The target was a Cupin 2 conserved barrel domain-containing protein from Bacteria.

Target sequence: MKPTLVKKGETWIKRKKDKVVWEYNKGQFDKVDIAKTKVIGRYPEAGWAANKVSTMLYFLLSGSAILTLEAGEKFRMKSDDVFILPPNTWYSIDGKFEALMVCSPVWTSDQSIKKD

Starting minibinder sequence: MPFDIERLEREVRRIAREFRRKGGRLEHFVYTYLQRRGFDNMEEIGRRLLEHARRLAARASEFTELEREVIRVLIDAAEDILSDR

Every structure and every statement about binding below comes from computational prediction rather than measurement.

The first trial changed binder Asp84 to Tyr and Arg85 to Ile, and predicted affinity was lower. In the starting design, which served as the template, Asp84 formed salt bridges with target Lys16 and Lys19. The C-terminal Arg85 paired with target Glu23 and Asp33 and packed against target Met56, Met101 and Trp107. The variant could not be placed reliably on the target, plausibly because neutral side chains could not replace this charge pairing.

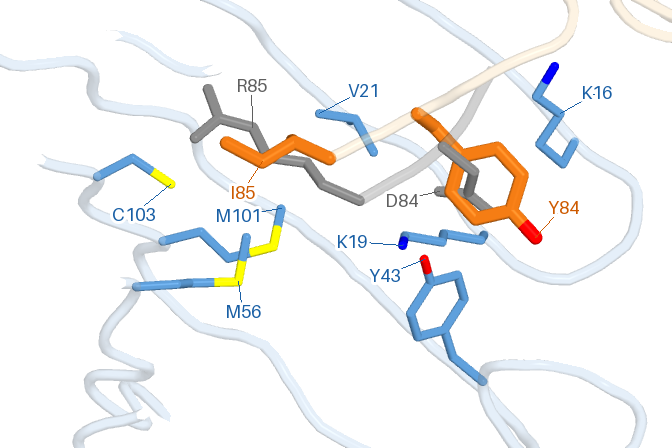
Binder Arg85 to Ile and Asp84 to Tyr near target Lys16, Lys19, Tyr43 and Met101, with old side chains gray, new ones orange and target residues blue. Here and below, any dashes link polar atoms that lie close in one sampled model; the description keeps to bonds found in a majority of the models.

In trial 2, binder Tyr31 to Trp with Arg85 to Glu was disfavored by the calculation. Tyr31, in helix 2, had rested against target Trp12. No dependable binding mode emerged. A carboxylate at position 85 would be expected to repel target Glu23 and Asp33, although the larger ring at position 31 may also have contributed.

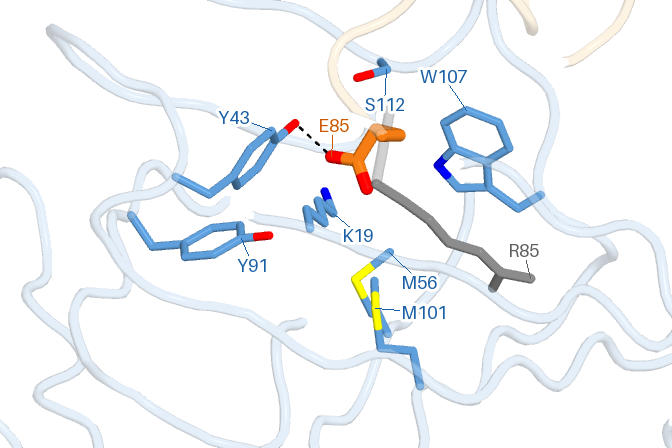
Binder Arg85 to Glu among target Lys19, Tyr43, Met56, Met101 and Trp107.

Trial 3 combined binder Leu34 to Asn with Glu43 to Gln and was predicted to destabilize the complex. Leu34 had packed on target Trp12, while Glu43 lay against target Lys16 and near the like charge of target Glu45. The variant's placement was uncertain. Any relief of repulsion may have been outweighed by putting a polar amide against the indole ring.

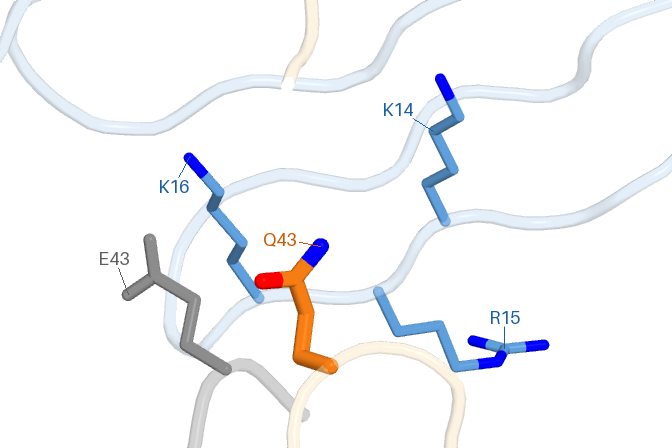
Binder Glu43 to Gln beside target Lys14, Arg15 and Lys16.

Binder Gln35 to Phe and Ser83 to Tyr, in trial 4, gave lower predicted affinity. Gln35 had hydrogen-bonded to the backbone of target Thr11 and Ile13, and Ser83 to target Lys14. Phenylalanine cannot form such side-chain bonds and tyrosine needs much more room than serine, but without a credible model of the complex these explanations remained tentative.

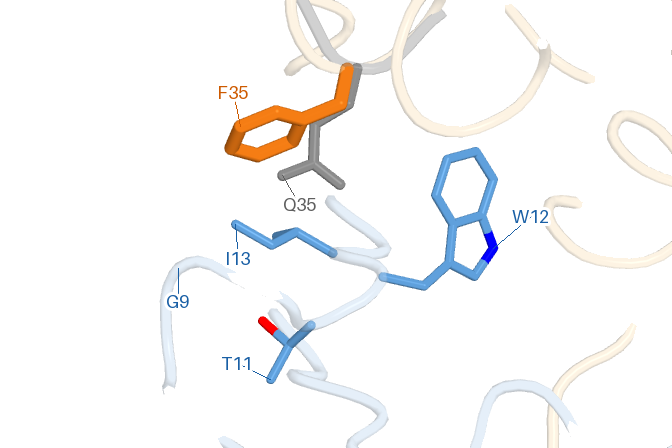
Binder Gln35 to Phe near target Gly9, Thr11, Trp12 and Ile13, with the variant laid onto the earlier design's pose.

Trial 5 paired binder Glu43 to Ser with Arg85 to Phe, and the calculation disfavored it. The binding mode was again unresolved. Serine would shorten the reach toward target Lys16. Phenylalanine might suit the methionines around position 85, but it offered no charge for target Glu23 and Asp33, suggesting that hydrophobic bulk alone was insufficient there.

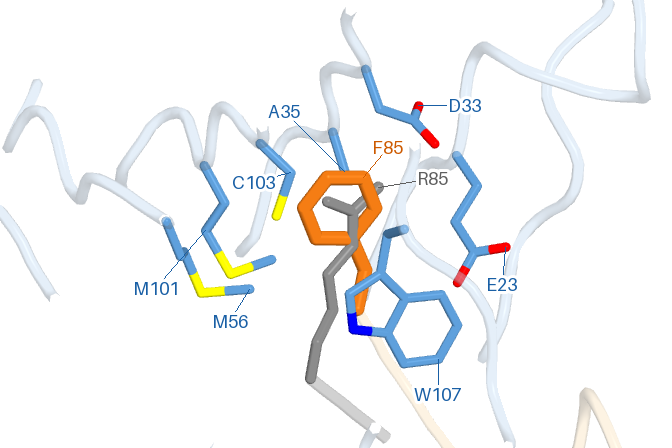
Binder Arg85 to Phe among target Glu23, Asp33, Met56, Met101 and Trp107.

In trial 6, binder Asn41 to Lys and Ser83 to Ala were predicted to destabilize the complex. Asn41 had packed against target Arg15, where a lysine would bring like charges together, and alanine lacked the hydroxyl that had bonded to target Lys14. Either could explain the result, and the variant had no well-defined position from which to judge.

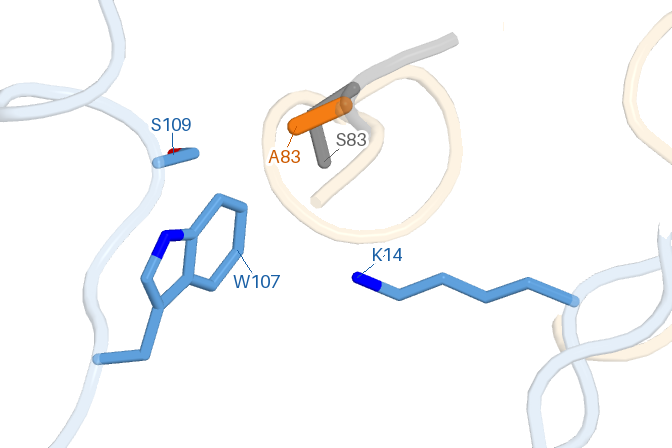
Binder Ser83 to Ala near target Lys14, Trp107 and Ser109.

Trial 7 introduced binder Asn41 to Gln and Ile81 to Ala, leaving predicted affinity essentially unchanged. Gln41 only grazed target Arg15. Ala81 lost the packing on target Trp12 but kept the backbone hydrogen bond to target Lys16. Binder Gln35 left target Ile13 and bonded to the backbone of target Gly9, and binder Arg25 gained a bond to that of target Gly27. These gains may have offset the lost packing. The starting design remained the template.

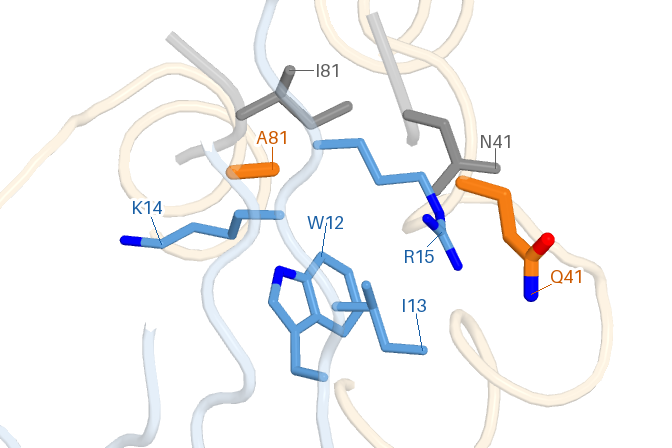
Binder Ile81 to Ala and Asn41 to Gln beside target Trp12, Ile13, Lys14 and Arg15.

In trial 8, binder Glu27 to Gln with Glu79 to Lys raised predicted affinity. Neither glutamate had made a persistent contact. Gln27, in helix 2, now packed on target Gly27, and Lys79, in helix 4, formed a salt bridge with target Asp110. Binder Arg25 and His28 also engaged the target loop from Lys26 to Gln28, while contacts of binder Gln35 with target Ile13 and of binder Ser83 with target Lys16 were lost. Removing negative charge may have eased the approach to this loop, which lies near target Asp30, although the substitutions were not tested separately. This variant became the template.

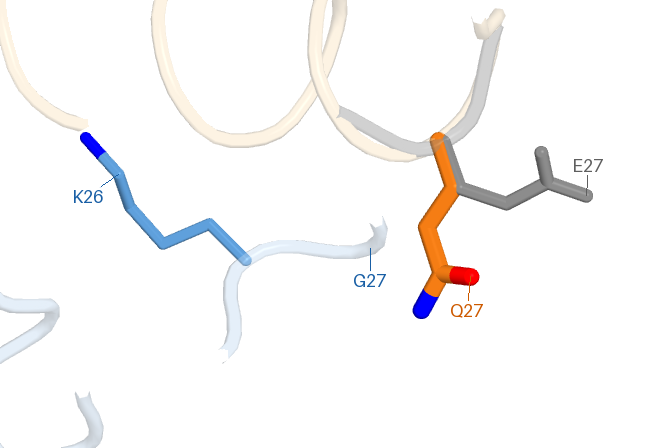
Binder Glu27 to Gln beside target Lys26 and Gly27, with the old binder laid onto the new pose.

Trial 9, binder Ala77 to Val with Arg85 to Ser, was disfavored. Val77 packed more fully on target Trp12 than alanine had. Ser85 hydrogen-bonded to target Lys14 and still touched target Trp107, but lost the salt bridges to target Glu23 and Asp33 and the packing on target Met56 and Met101. Binder Asp80 also came close to the like charge of target Glu23. The added packing apparently could not compensate for vacating the arginine site.

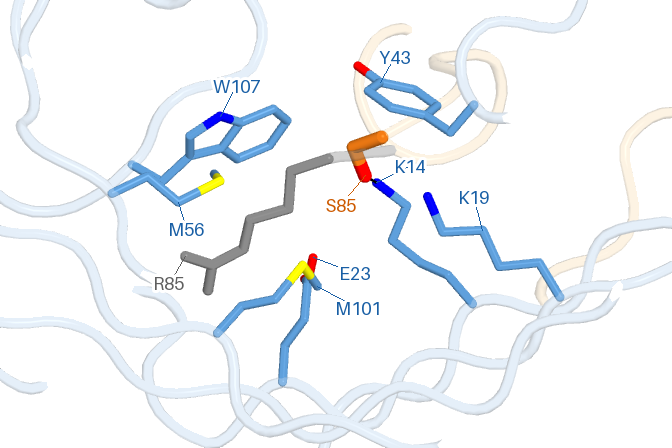
Binder Arg85 to Ser among target Lys14, Lys19, Glu23, Met56, Met101 and Trp107.

Binder Phe39 to Pro and Met42 to Thr, in trial 10, were predicted to stabilize the complex. Neither original loop residue had a lasting target contact; Pro39 made none either, and Thr42 only brushed target Arg15. Their neighbors gained more: binder Asp40 formed a salt bridge with target Arg15, Asn41 a backbone-to-backbone bond with target Ile13, and Gln35 a bond to the backbone of target Glu10. The effect was probably indirect, perhaps through a loop shape better matched to the target strand. The salt bridge from binder Lys79 disappeared, suggesting that it was dispensable. Both substitutions were carried into the template.

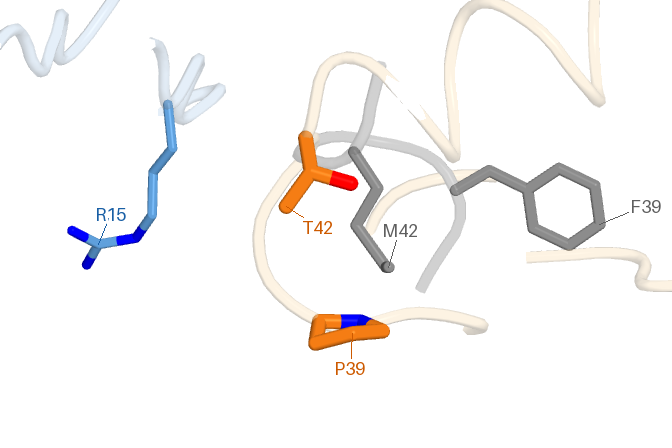
Binder Met42 to Thr and Phe39 to Pro, shown with target Arg15.

Trial 11 changed binder Leu82 to Ala and Ser83 to Lys, and predicted affinity was much lower. Position 82 had only marginal contact with target Lys16 before and after. Lys83 exchanged a backbone bond to target Lys16 for one to target Lys14 and reached the backbone of target Ser109 and Ser112. Binder His28 lost its packing on target Gln28, and binder Gln35 its bonds to target Glu10 and Lys26. A long cation among target lysines may have shifted the binder, although the contacts alone did not explain the size of the loss.

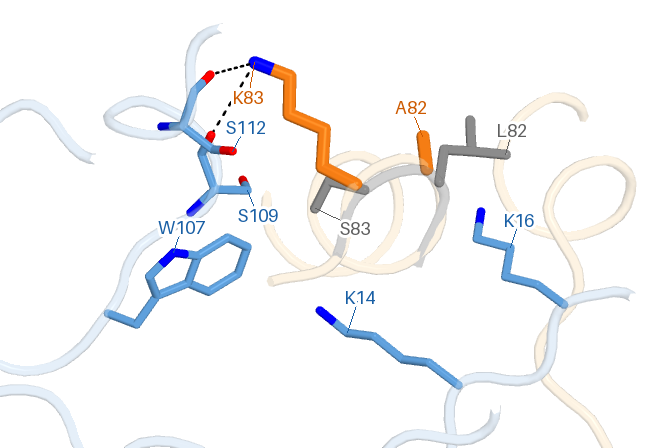
Binder Ser83 to Lys and Leu82 to Ala near target Lys14, Lys16, Trp107, Ser109 and Ser112.

In trial 12, binder Leu34 to Ser with Ile81 to Val was predicted to destabilize the complex. Both original side chains had packed on target Trp12, and neither replacement did. Val81 also lost the backbone bond to target Lys16, and binder Gln27 and His28 lost packing on the target's Lys26 loop. Because alanine had been tolerated at position 81 in trial 7, Leu34 may have mattered more, though the templates and accompanying substitutions differed.

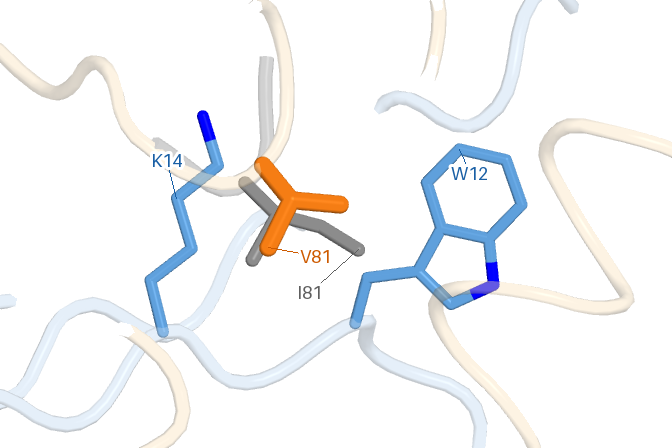
Binder Ile81 to Val beside target Trp12 and Lys14.

Trial 13, binder Gln35 to Leu with Leu82 to Phe, was strongly disfavored. Gln35 had hydrogen-bonded to target Lys26 and the backbone of target Glu10 and Thr11, whereas leucine merely packed on that lysine. Phe82 made a backbone bond to target Lys16 as binder Ser83 switched to target Lys14. Leaving polar target groups without a partner at position 35 was a likely cost, but a contribution from Phe82 could not be excluded.

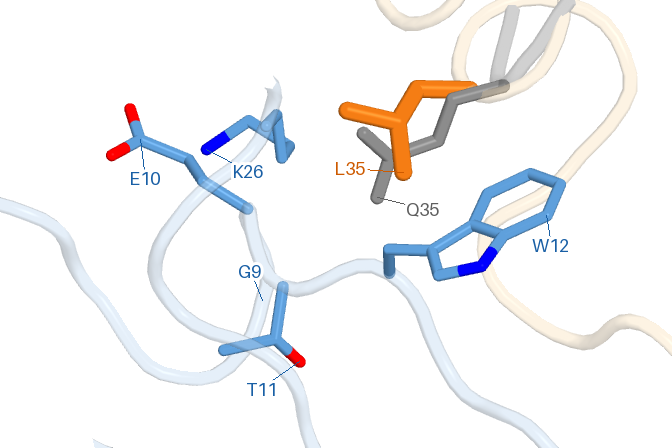
Binder Gln35 to Leu near target Gly9, Glu10, Thr11, Trp12 and Lys26.

Binder Tyr31 to Trp and Gln35 to Asp, in trial 14, lowered predicted affinity sharply. Trp31 kept tyrosine's packing on target Trp12 and Lys26 and added target Gly27, while Asp35 formed a salt bridge with target Lys26. However, the shorter aspartate, which cannot donate hydrogen bonds, lost those to the target backbone. Binder Gln27 and His28 also lost packing on the target loop, possibly displaced by the larger ring.

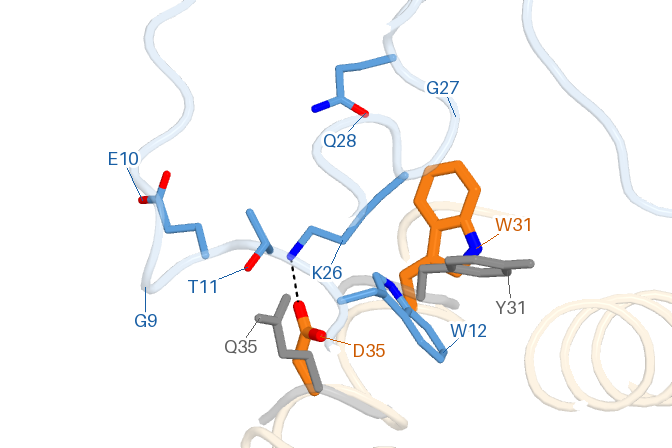
Binder Gln35 to Asp and Tyr31 to Trp near target Glu10, Thr11, Trp12, Lys26 and Gly27.

In trial 15, binder Tyr31 to Gly with Asp40 to Asn was predicted to destabilize the complex severely. Glycine removed the ring that had packed on target Trp12 and Lys26 and may have weakened helix 2, while asparagine removed the charge paired with target Arg15. No reliable placement was obtained, so the cause remained uncertain.

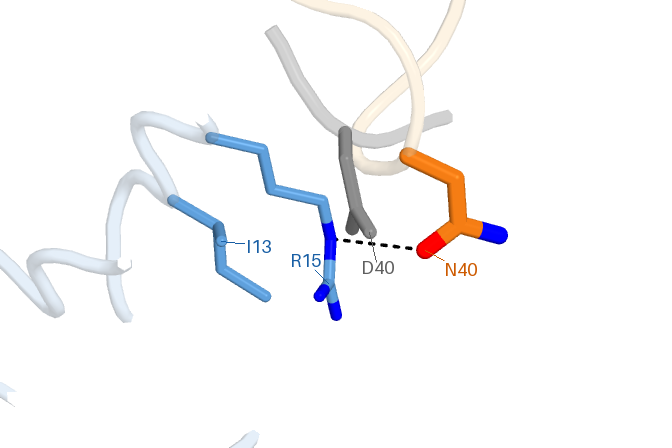
Binder Asp40 to Asn beside target Ile13 and Arg15.

Trial 16 combined binder Tyr31 to Glu with Asp84 to Glu and gave lower predicted affinity. Glu84 kept most of aspartate's contacts, added packing on target Val21 and moved its salt bridge from target Lys19 to Lys16. Glu31 made no stable contact, and binder Arg25, Gln27 and His28 lost contacts with the target's Lys26 loop. Loss of the aromatic ring therefore seemed the likelier cause.

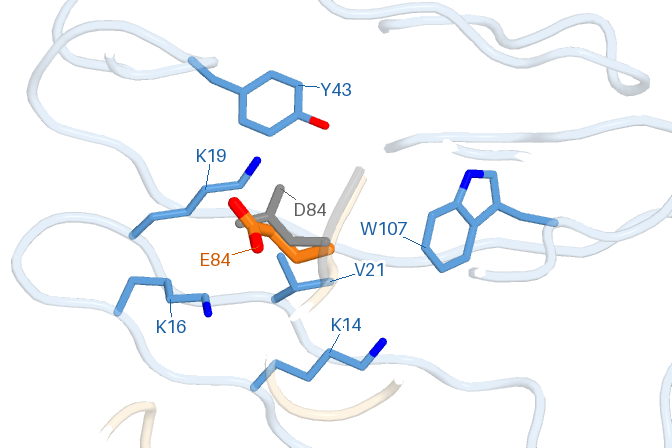
Binder Asp84 to Glu near target Lys14, Lys16, Lys19, Val21 and Tyr43.

Binder Glu43 to Phe and Asp84 to Arg, in trial 17, were heavily disfavored by the calculation. Glu43 had only skimmed target Arg15, whereas Asp84 had packed on target Lys16 and Tyr43 and paired with target Lys19. The variant's position was poorly defined, but repulsion between arginine and these lysines was a plausible cause.

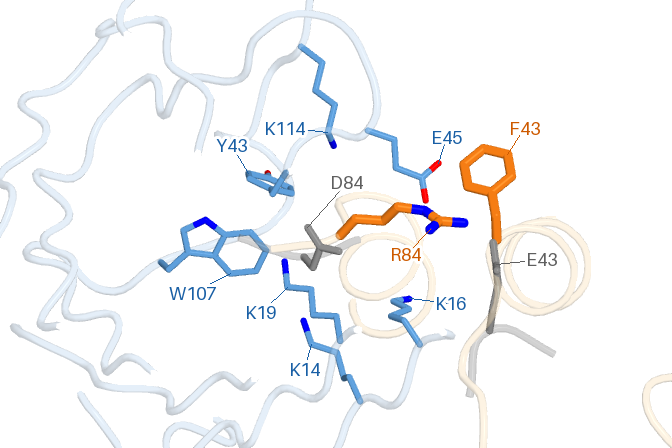
Binder Asp84 to Arg and Glu43 to Phe near target Lys16, Lys19, Tyr43 and Glu45.

In trial 18, binder Arg7 to Asn with Thr64 to Ser gave higher predicted affinity. Both were loop positions without sustained target contact before or after. Binder Arg85 gained packing on target Cys103, binder Gln35 moved its hydrogen bonding from the backbone of target Glu10 and Thr11 to Gly9, and binder Asn41 lost its backbone-to-backbone bond with target Ile13. These shifts did not clearly explain the gain. Both substitutions were retained.

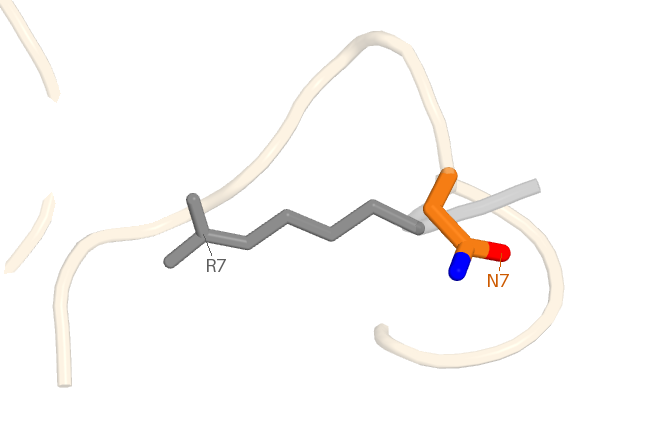
Binder Arg7 to Asn, with no target residue close enough to be drawn.

This variant was the best overall, with a confidently modelled interface and much higher predicted affinity than the starting design. It carried Arg7 to Asn, Glu27 to Gln, Phe39 to Pro, Met42 to Thr, Thr64 to Ser and Glu79 to Lys.

Final sequence: MPFDIENLEREVRRIAREFRRKGGRLQHFVYTYLQRRGPDNTEEIGRRLLEHARRLAARASEFSELEREVIRVLIDAAKDILSDR

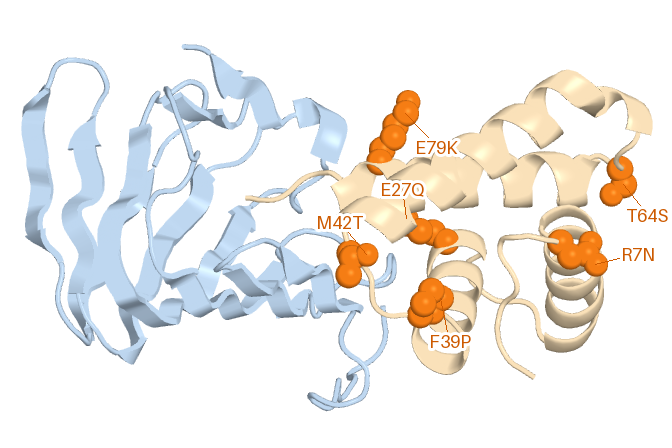
The whole final complex, with the target pale blue, the binder pale orange and side chains that differ from the start as orange spheres.

Taken together, the predictions favored a binder whose tail matched the target's charges: Arg85 against target Glu23, Asp33 and the neighboring methionines, an acidic residue at position 84 beside target Lys16 and Lys19, and Asp80 against target Lys14. A small serine at position 83 suited the backbone bonding to the target strand. Around target Trp12, they favored aromatic Tyr31 and hydrophobic Leu34, with Ile81 apparently more tolerant of change. Binder Gln35 supplied an amide for the target backbone, Asp40 and Asn41 engaged target Arg15, and Arg25, a neutral Gln27 and His28 held the target loop from Lys26 to Gln28.

The calculations disfavored variants that replaced Arg85, Tyr31 or Gln35, made position 34 polar, enlarged position 83, or put positive charge at position 41 or 84. Because substitutions came in pairs, these assignments remained inferences. Every predicted gain came from positions that had lacked steady target contact, so the predictions favored preserving the established contacts and varying the residues around them.